# Side-Chain Swaps in a Helical Minibinder for YbiB

The target is the DNA-binding protein YbiB from Zoogloeaceae.

Target sequence: MKYGPIIKEIGRGAKGARDLDTAAAAALFGDILDGVVPELELGAILLAFRIKSEALPELLGFKQAMDARTVQVAVPEGPRCVVLPTYNGARRQANLMPLVALLLAREGVPVLIQGRHDFETRVSPFELLAALDLHPAADAVEASAQLAQRRIACIGVDKLLPGLDPLLALRLRMGVRASGHTMAKLIDPC

Starting binder sequence: MSKFLFLLKAIFFILEALDDDIDVVKIIAALLEDDDDDDDDDRKRNEKLFEILEYEYEQYKKRRQ

A model of the two together, with the target as the first chain:
Amino acid sequence: MKYGPIIKEIGRGAKGARDLDTAAAAALFGDILDGVVPELELGAILLAFRIKSEALPELLGFKQAMDARTVQVAVPEGPRCVVLPTYNGARRQANLMPLVALLLAREGVPVLIQGRHDFETRVSPFELLAALDLHPAADAVEASAQLAQRRIACIGVDKLLPGLDPLLALRLRMGVRASGHTMAKLIDPC
Amino acid sequence: MSKFLFLLKAIFFILEALDDDIDVVKIIAALLEDDDDDDDDDRKRNEKLFEILEYEYEQYKKRRQ
């Protein structure tokens, strides 16, 4: 079995677990994003990293695997694009991200809001922006057009990094967030 | 701190940082959204987020030298 040795090393418990080097972490997370890790092994790997706590070399490897698979969004000439992650929403406070995004866009800064909304009882920027007639882009090409036209666009993570979307959805089955939820905030499509 | 005052400070900081450090903007945005509750390890996830962003910023500075 391909993943058994890895699970053994990272799964020894918080004090005995051993870190992967960056190359091994990139290869493993690449397999996860490619959907080729069987569900039993995937669950074990995700939980083991949660208990062990990801080391910086591992996070860098995960980032490498994500960067290699992230769909790029074209940015208009001018200031660099600001990418705003939205994965949790707001439950007890007003969600201020759309206001920040609109104020930046008013100043001429392109803003791409990217994320996923799993929480029926929370307010996401996508809902608030939809009320202002800014609907999520269907793909990176439409997102690029929205950035060029109005300096603000929003797009689901399933369009930017398709392999990550099912990984994030596993929260509903596992009951906890894992490495993918941390890494989702670091998606760099611009 | 009131949300209005925090928003003003965040916008001002973002506008000043745009030419120097795009990763600071990602950090501020993550903080604006991750104010929730009972996933006990949100703080630990934010610490990991900051660790990798700090590393990438230091690499960015080295490449610009």

No binding has been measured for anything described here; the structures and every effect on binding are computed predictions.

## Helix 1 and the basic edge facing helix 3

The first design carries three swaps: Asp23→Asn in helix 2, and Arg45→Glu and Ile52→Val in helix 3. Asp23 has no steady contact with the target. Arg45 lies against the target's Arg177 and hydrogen-bonds to its backbone, but it also sits close to the like charge of Arg50. Ile52 packs against the target's Leu59, Leu60, Lys63 and Leu186. When the three swaps are introduced into the starting design, binding to the target is predicted to improve, and this design becomes the running best. Glu45 now forms salt bridges with the target's Arg177 and Lys185 and a hydrogen bond to Asn88, while Val52 keeps only Leu59 and Leu186. Replacing a repelled positive charge with an attracted negative one is a likely contributor, though the swaps are not separated.

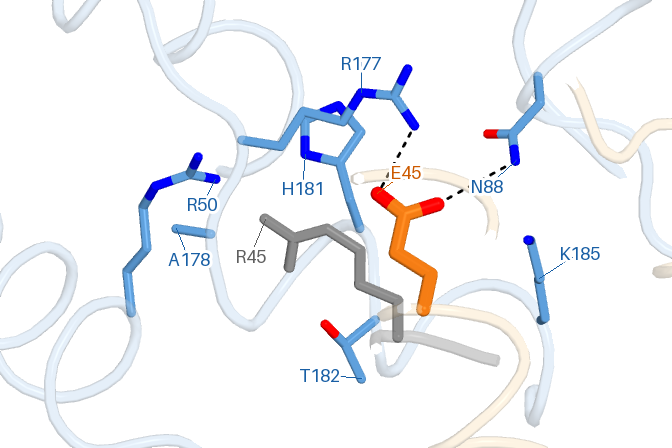
Close-up of Arg45→Glu (old side chain gray, new one orange, target residues blue), with the target's Arg50, Asn88, Arg177, Ala178, His181, Thr182 and Lys185. Dashes in these pictures mark polar contacts in a single prediction; a bond that most other predictions lack is treated as absent in the text.

The next design makes one swap, Ile11→Ala in helix 1. Ile11 packs on the target's Leu103. Scoring of Ile11→Ala against the target places it level with the running best, which stands. In the model Ala11 is too short to keep a steady contact, so the Leu103 contact probably contributes little here.

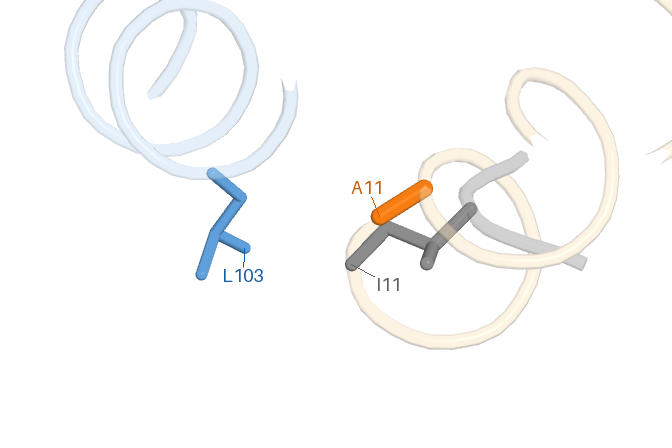
Close-up of Ile11→Ala beside the target's Leu103.

Another design combines Ile14→Val in helix 1 with Glu45→Thr and Tyr55→Phe in helix 3. Ile14 packs on the target's Leu104, Glu45 holds the contacts described above, and Tyr55 packs on Leu56 and Leu60. Due to these swaps, the interaction is predicted to be undermined, and the running best is kept. Val14 makes only slight contact with Leu104. Thr45 still touches the target's His181 and Thr182 and hydrogen-bonds to Lys185, but has no salt bridge. Phe55 packs just as Tyr55 did. The lost negative charge at position 45 may matter most, but the model cannot apportion the effect.

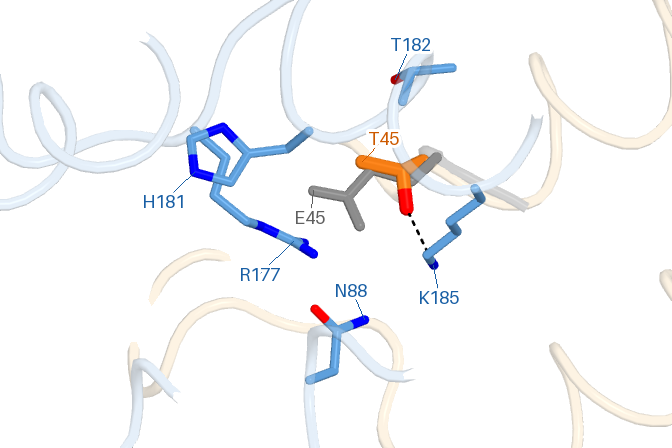
Close-up of Glu45→Thr with the target's Asn88, Arg177, His181, Thr182 and Lys185.

## Helix 2 and the leucine contact of helix 3

Lys26→Arg is tried alone. In this model Lys26, in helix 2, lies only lightly against the target's Val83, Lys185, Leu186, Ile187 and Asp188. When Lys26→Arg is introduced into the running best, binding to the target is predicted to stay essentially unchanged, so the swap is not carried forward. Arg26 packs on the target's Pro85 and forms a salt bridge with Asp188. Both side chains are long and positively charged, which plausibly explains why they are interchangeable.

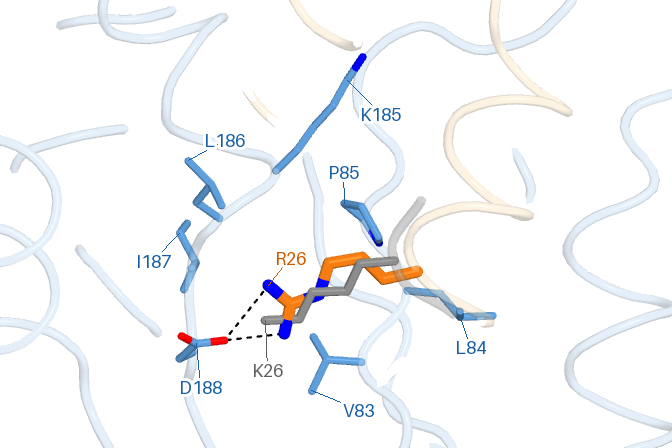
Close-up of Lys26→Arg with the target's Val83, Leu84, Pro85, Lys185, Leu186, Ile187 and Asp188.

Leu53→Asp is also a single swap, in helix 3, where Leu53 packs on the target's Leu186. Scoring of Leu53→Asp places it below the running best in predicted binding, and it is set aside. Asp53 has no steady contact with the target. A charged side chain is a poor partner for a leucine, and here the loss can be assigned to this one position.

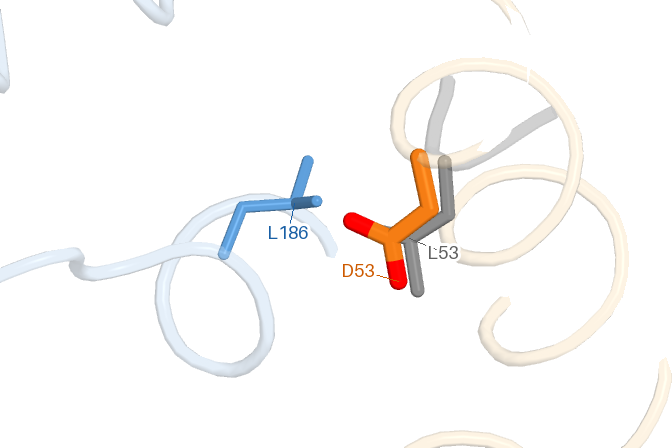
Close-up of Leu53→Asp beside the target's Leu186.

The following design joins Glu33→Phe at the end of helix 2 to Asp42→Glu and Lys48→Thr in helix 3. Glu33 hydrogen-bonds to the target's Thr86 and Asn95 and to the backbone of Tyr87, Asn88 and Gly89, and it packs on Met97. Asp42 hydrogen-bonds to the target's Asn88 and bridges Arg122 and Arg177. Lys48 hydrogen-bonds to Ser53 and the backbone of Glu54, and packs on Leu59 and Thr182. Due to these swaps, the interaction is predicted to be severely undermined, and the running best stays. The model gives no dependable placement of this binder, so new contacts cannot be described. Phe33 cannot replace the hydrogen bonds of the glutamate side chain, which may be part of the cause.

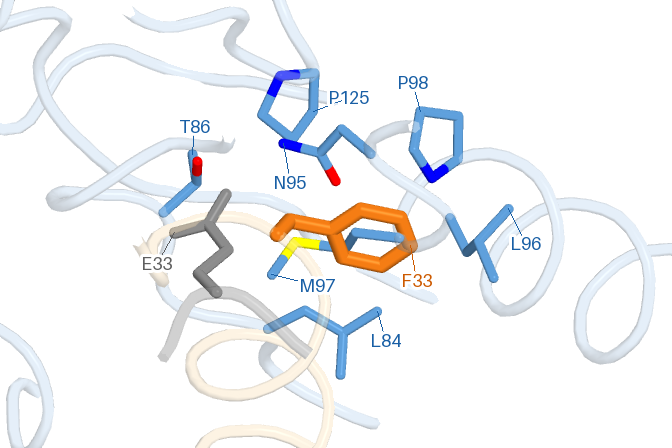
Close-up of Glu33→Phe, laid onto the earlier design's pose, with the target's Leu84, Thr86, Asn95, Leu96, Met97, Pro98 and Pro125.

## The end of helix 2 and the Arg177 edge

Ile14→Trp, Glu33→Tyr and Glu45→Gln come together next. The old residues are those already met: Ile14 on the target's Leu104, Glu33 in its hydrogen-bond network, and Glu45 bridging Arg177 and Lys185. When the three are introduced into the running best, binding to the target is predicted to weaken, and none is kept. Neither Trp14 nor Tyr33 finds a steady contact. Gln45 still packs on the target's Arg177, His181 and Thr182 and hydrogen-bonds to Arg177, but being neutral it forms no salt bridge. The loss of polar and charged contacts fits the result without isolating any one swap.

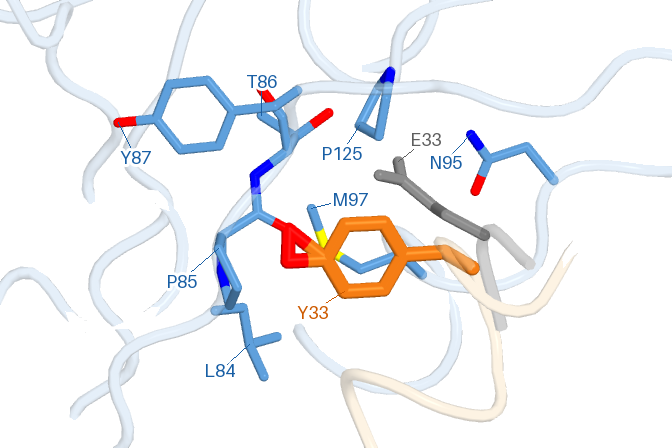
Close-up of Glu33→Tyr with the target's Leu84, Pro85, Thr86, Tyr87, Asn95, Met97 and Pro125.

Three neighbors in helix 3 change in the next design: Asp41→Tyr, Glu45→Tyr and Asn46→Trp. Asp41 bridges the target's Arg50 and Arg177, Glu45 bridges Arg177 and Lys185, and Asn46 hydrogen-bonds to Lys185. Scoring of this design places it below the running best in predicted binding, so the running best is unchanged. Tyr41 packs on the target's Arg50, Arg177 and Ala178, and hydrogen-bonds to Thr182 and the backbone of Ala178. Tyr45 packs on Thr182 and Lys185 and hydrogen-bonds to the latter, while Trp46 makes no steady contact. The new aromatic contacts apparently do not repay the loss of two negative charges beside the target's basic residues.

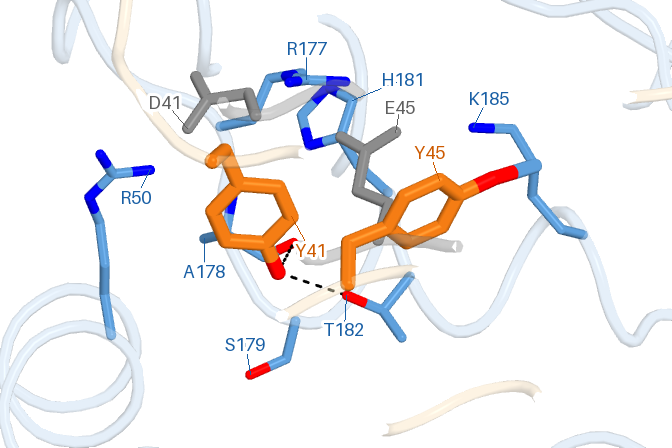
Close-up of Asp41→Tyr and Glu45→Tyr with the target's Arg50, Arg177, Ala178, Ser179, His181, Thr182 and Lys185.

The next design contains Val25→Ser in helix 2 with Asp42→Ile and Glu51→Leu in helix 3. Val25 packs on the target's Val82, Asp42 hydrogen-bonds to Asn88 and bridges Arg122 and Arg177, and Glu51 lies against Leu56. Due to these swaps, the interaction is predicted to be greatly reinforced, and the design becomes the running best. Ser25 hydrogen-bonds to the backbone of the target's Val83, Ile42 packs on Asn88 without any salt bridge, and Leu51 packs on Leu56. A leucine suits a leucine neighbor better than a charged glutamate does, which may help, but the gain belongs to the combination.

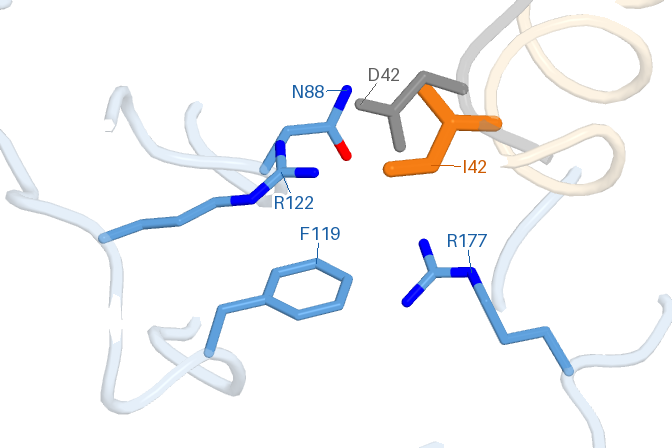
Close-up of Asp42→Ile with the target's Asn88, Phe119, Arg122 and Arg177.

## Helix 2, its flanks and the acidic loop

Leu32→Tyr in helix 2 is tried with Asn46→Gln and Tyr55→Phe in helix 3. Leu32 packs on the target's Met97 and Val100, Asn46 hydrogen-bonds to Lys185, and Tyr55 packs on Leu56 and Leu60. When these swaps are introduced into the running best, binding to the target is predicted to weaken, and they are dropped. Tyr32 packs on Leu96 instead, Gln46 has no steady contact, and Phe55 keeps both leucines. The larger, more polar Tyr32 probably fits this greasy site less well, though Gln46 may share the blame.

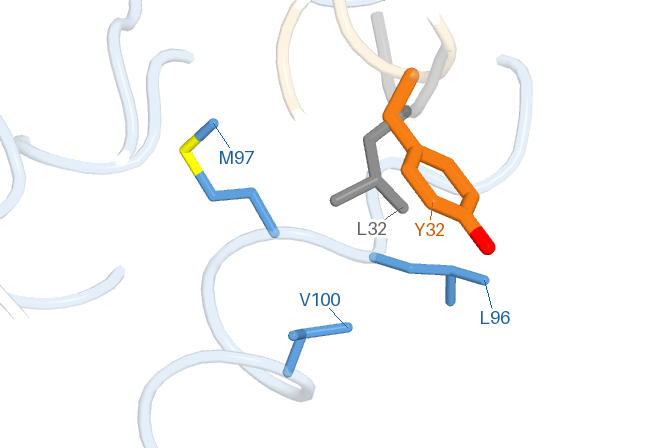
Close-up of Leu32→Tyr with the target's Leu96, Met97 and Val100.

Leu18→Ala, Asp19→Arg and Lys26→Gly follow as one design. Leu18, in helix 1, packs on the target's Val109, and Asp19, in the loop after it, just reaches Arg80. Lys26 now packs on Pro85 and Leu186, hydrogen-bonds to the backbone of Leu186 and bridges Asp188. Scoring of this design places it below the running best in predicted binding, and the running best remains. Ala18 and Gly26 make only slight contact with the target, and Arg19 makes none that is steady. Gly26 has no side chain with which to bridge Asp188, a plausible part of the loss.

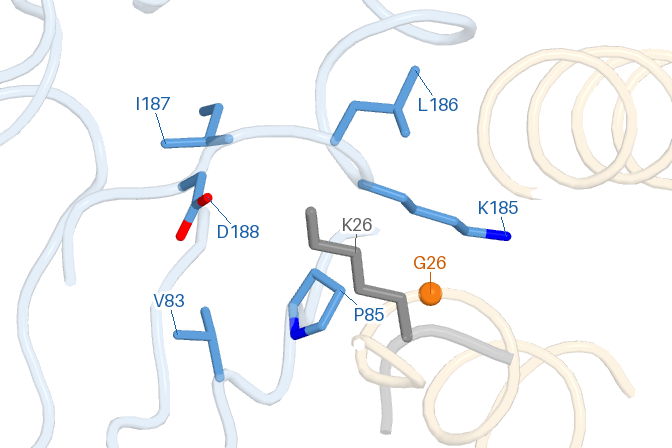
Close-up of Lys26→Gly with the target's Val83, Pro85, Lys185, Leu186, Ile187 and Asp188.

Ser25→Met, Asp35→Trp and Leu49→Tyr are then combined. Ser25 hydrogen-bonds to the backbone of the target's Val83. Asp35, in the loop between helices 2 and 3, hydrogen-bonds to the backbone of Arg91 and Arg92, and Leu49 packs on Lys185 and Leu186. Due to these swaps, the interaction is predicted to be undermined, and none is retained. Met25 gains packing on Val82 and Leu84, and Tyr49 keeps its old partners, but Trp35 only grazes Gln93. Losing an acidic side chain beside two arginines may outweigh the gain at Met25.

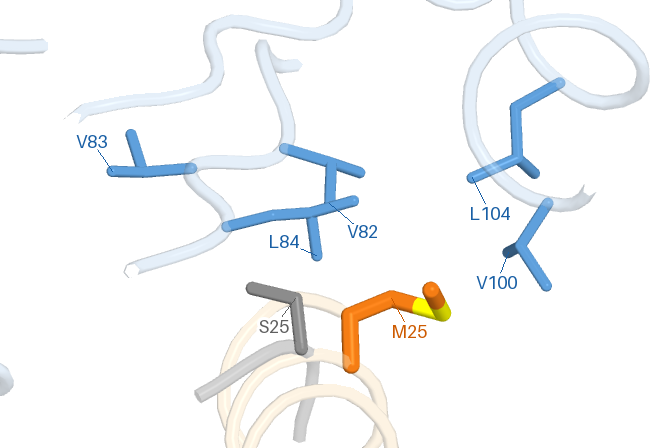
Close-up of Ser25→Met with the target's Val82, Val83, Leu84, Val100 and Leu104.

Lys26→Gly returns, now with Glu33→Asp and Lys48→Leu. The starting contacts are the Asp188 bridge of Lys26, the hydrogen-bond network of Glu33, and the hydrogen bonds of Lys48 to the target's Ser53 and the backbone of Glu54. When these swaps are introduced into the running best, binding to the target is predicted to weaken severely, and the running best stands. Asp33 keeps the hydrogen bonds but not the packing on Asn88 and Gly89. Leu48 keeps its packing on Leu59 and Thr182 but loses both hydrogen bonds, and Gly26 touches nothing steadily. The loss of two lysine side chains with polar partners is a likely factor, not a proven one.

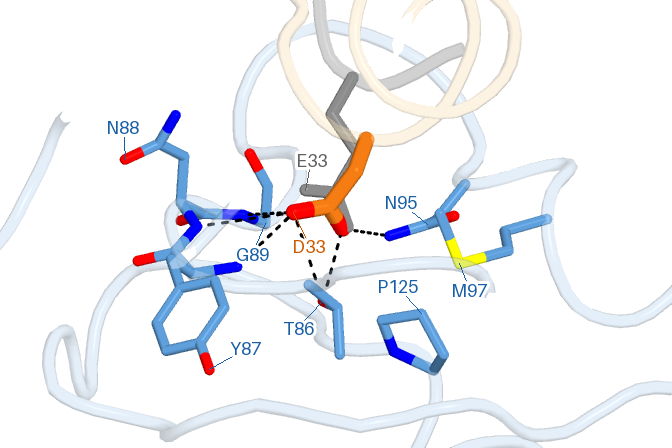
Close-up of Glu33→Asp with the target's Thr86, Tyr87, Asn88, Gly89, Asn95, Met97 and Pro125.

Asp36→Glu is a single swap in the acidic loop, where Asp36 only brushes the target's Arg92. Scoring of Asp36→Glu places it level with the running best in predicted binding, so the running best is not replaced. Glu36 has no steady contact, while the binder's Asp37 now bridges Arg92 and Asp38 bridges Arg122. The swap preserves the negative charge, which fits the unchanged prediction.

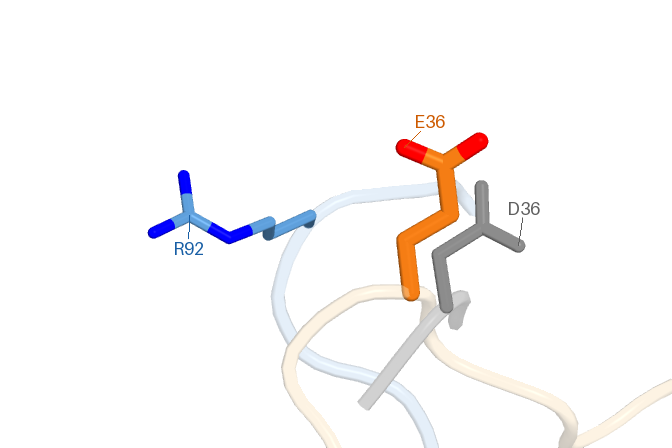
Close-up of Asp36→Glu beside the target's Arg92.

## The first turns of helix 1

Leu7→Ala is made alone in helix 1, where Leu7 packs on the target's Leu99 and Val100. Due to Leu7→Ala, the interaction is predicted to be reinforced, and the swap joins the running best. Ala7 packs on Leu96 instead. Elsewhere, the binder's Ile11 gains packing on Val100 and Ile22 on Arg80, while Lys26 loses its contacts with Leu186. A smaller side chain may let the neighbors settle more closely, but the contacts do not fully explain the gain.

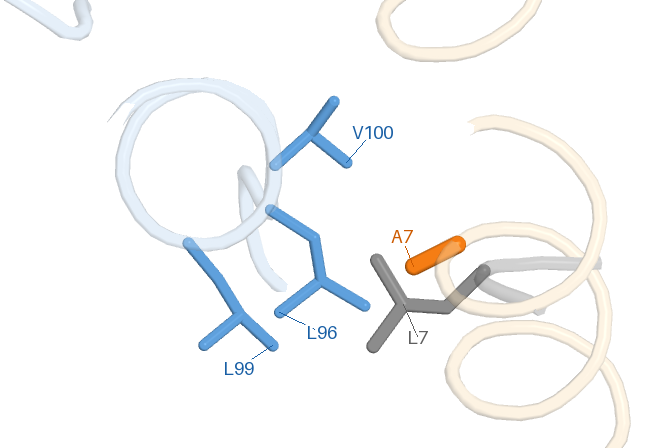
Close-up of Leu7→Ala with the target's Leu96, Leu99 and Val100.

This last design is the overall best, predicted to bind far better than the starting one. It carries Leu7→Ala, Asp23→Asn, Val25→Ser, Asp42→Ile, Arg45→Glu, Glu51→Leu and Ile52→Val.

Final binder sequence: MSKFLFALKAIFFILEALDDDINVSKIIAALLEDDDDDDDDIRKENEKLFLVLEYEYEQYKKRRQ

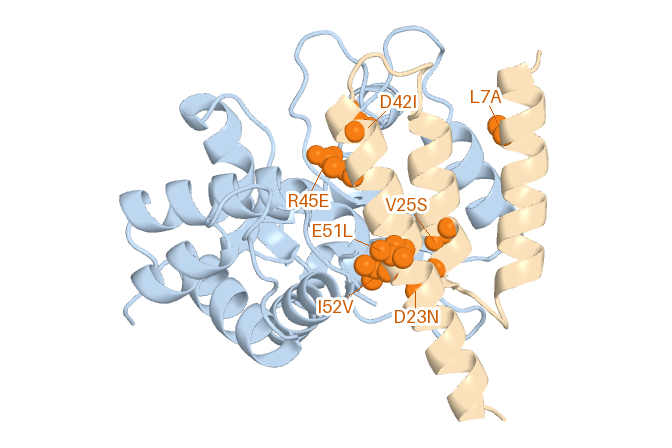
The whole final complex, target pale blue and binder pale orange, with the side chains that differ from the start shown as orange spheres.

## What this target wants from a binder

The predictions favor a greasy core with charged and polar contacts around it. Leu53 is the clearest core position: aspartate there costs predicted binding on its own. Leu32 and Leu51 also appear well suited to their nonpolar neighbors, though they were tested only in company. Bulk is not always needed, since alanine is tolerated at position 11 and favored at position 7.

Around the core, the target's Arg50, Arg177 and Lys185 call for acidic partners. Glu45 is the best choice seen, with arginine, threonine, glutamine and tyrosine all in weaker designs, and Asp41 probably helps. Yet Ile42 replaces an aspartate in a much stronger combination, so not every acid is needed. Glu33 should stay: phenylalanine, tyrosine and even aspartate appear only in losing designs. Position 26 wants a long positive side chain near the target's Asp188; lysine and arginine score alike, and both designs with glycine fall behind. Lys48 is best left alone, with the doubt that its replacements were never tested singly.

The predictions advise against a charge facing Leu186, a positive charge beside Arg50 and Arg177, and aromatic side chains put in place of the polar residues at positions 33, 45 and 46.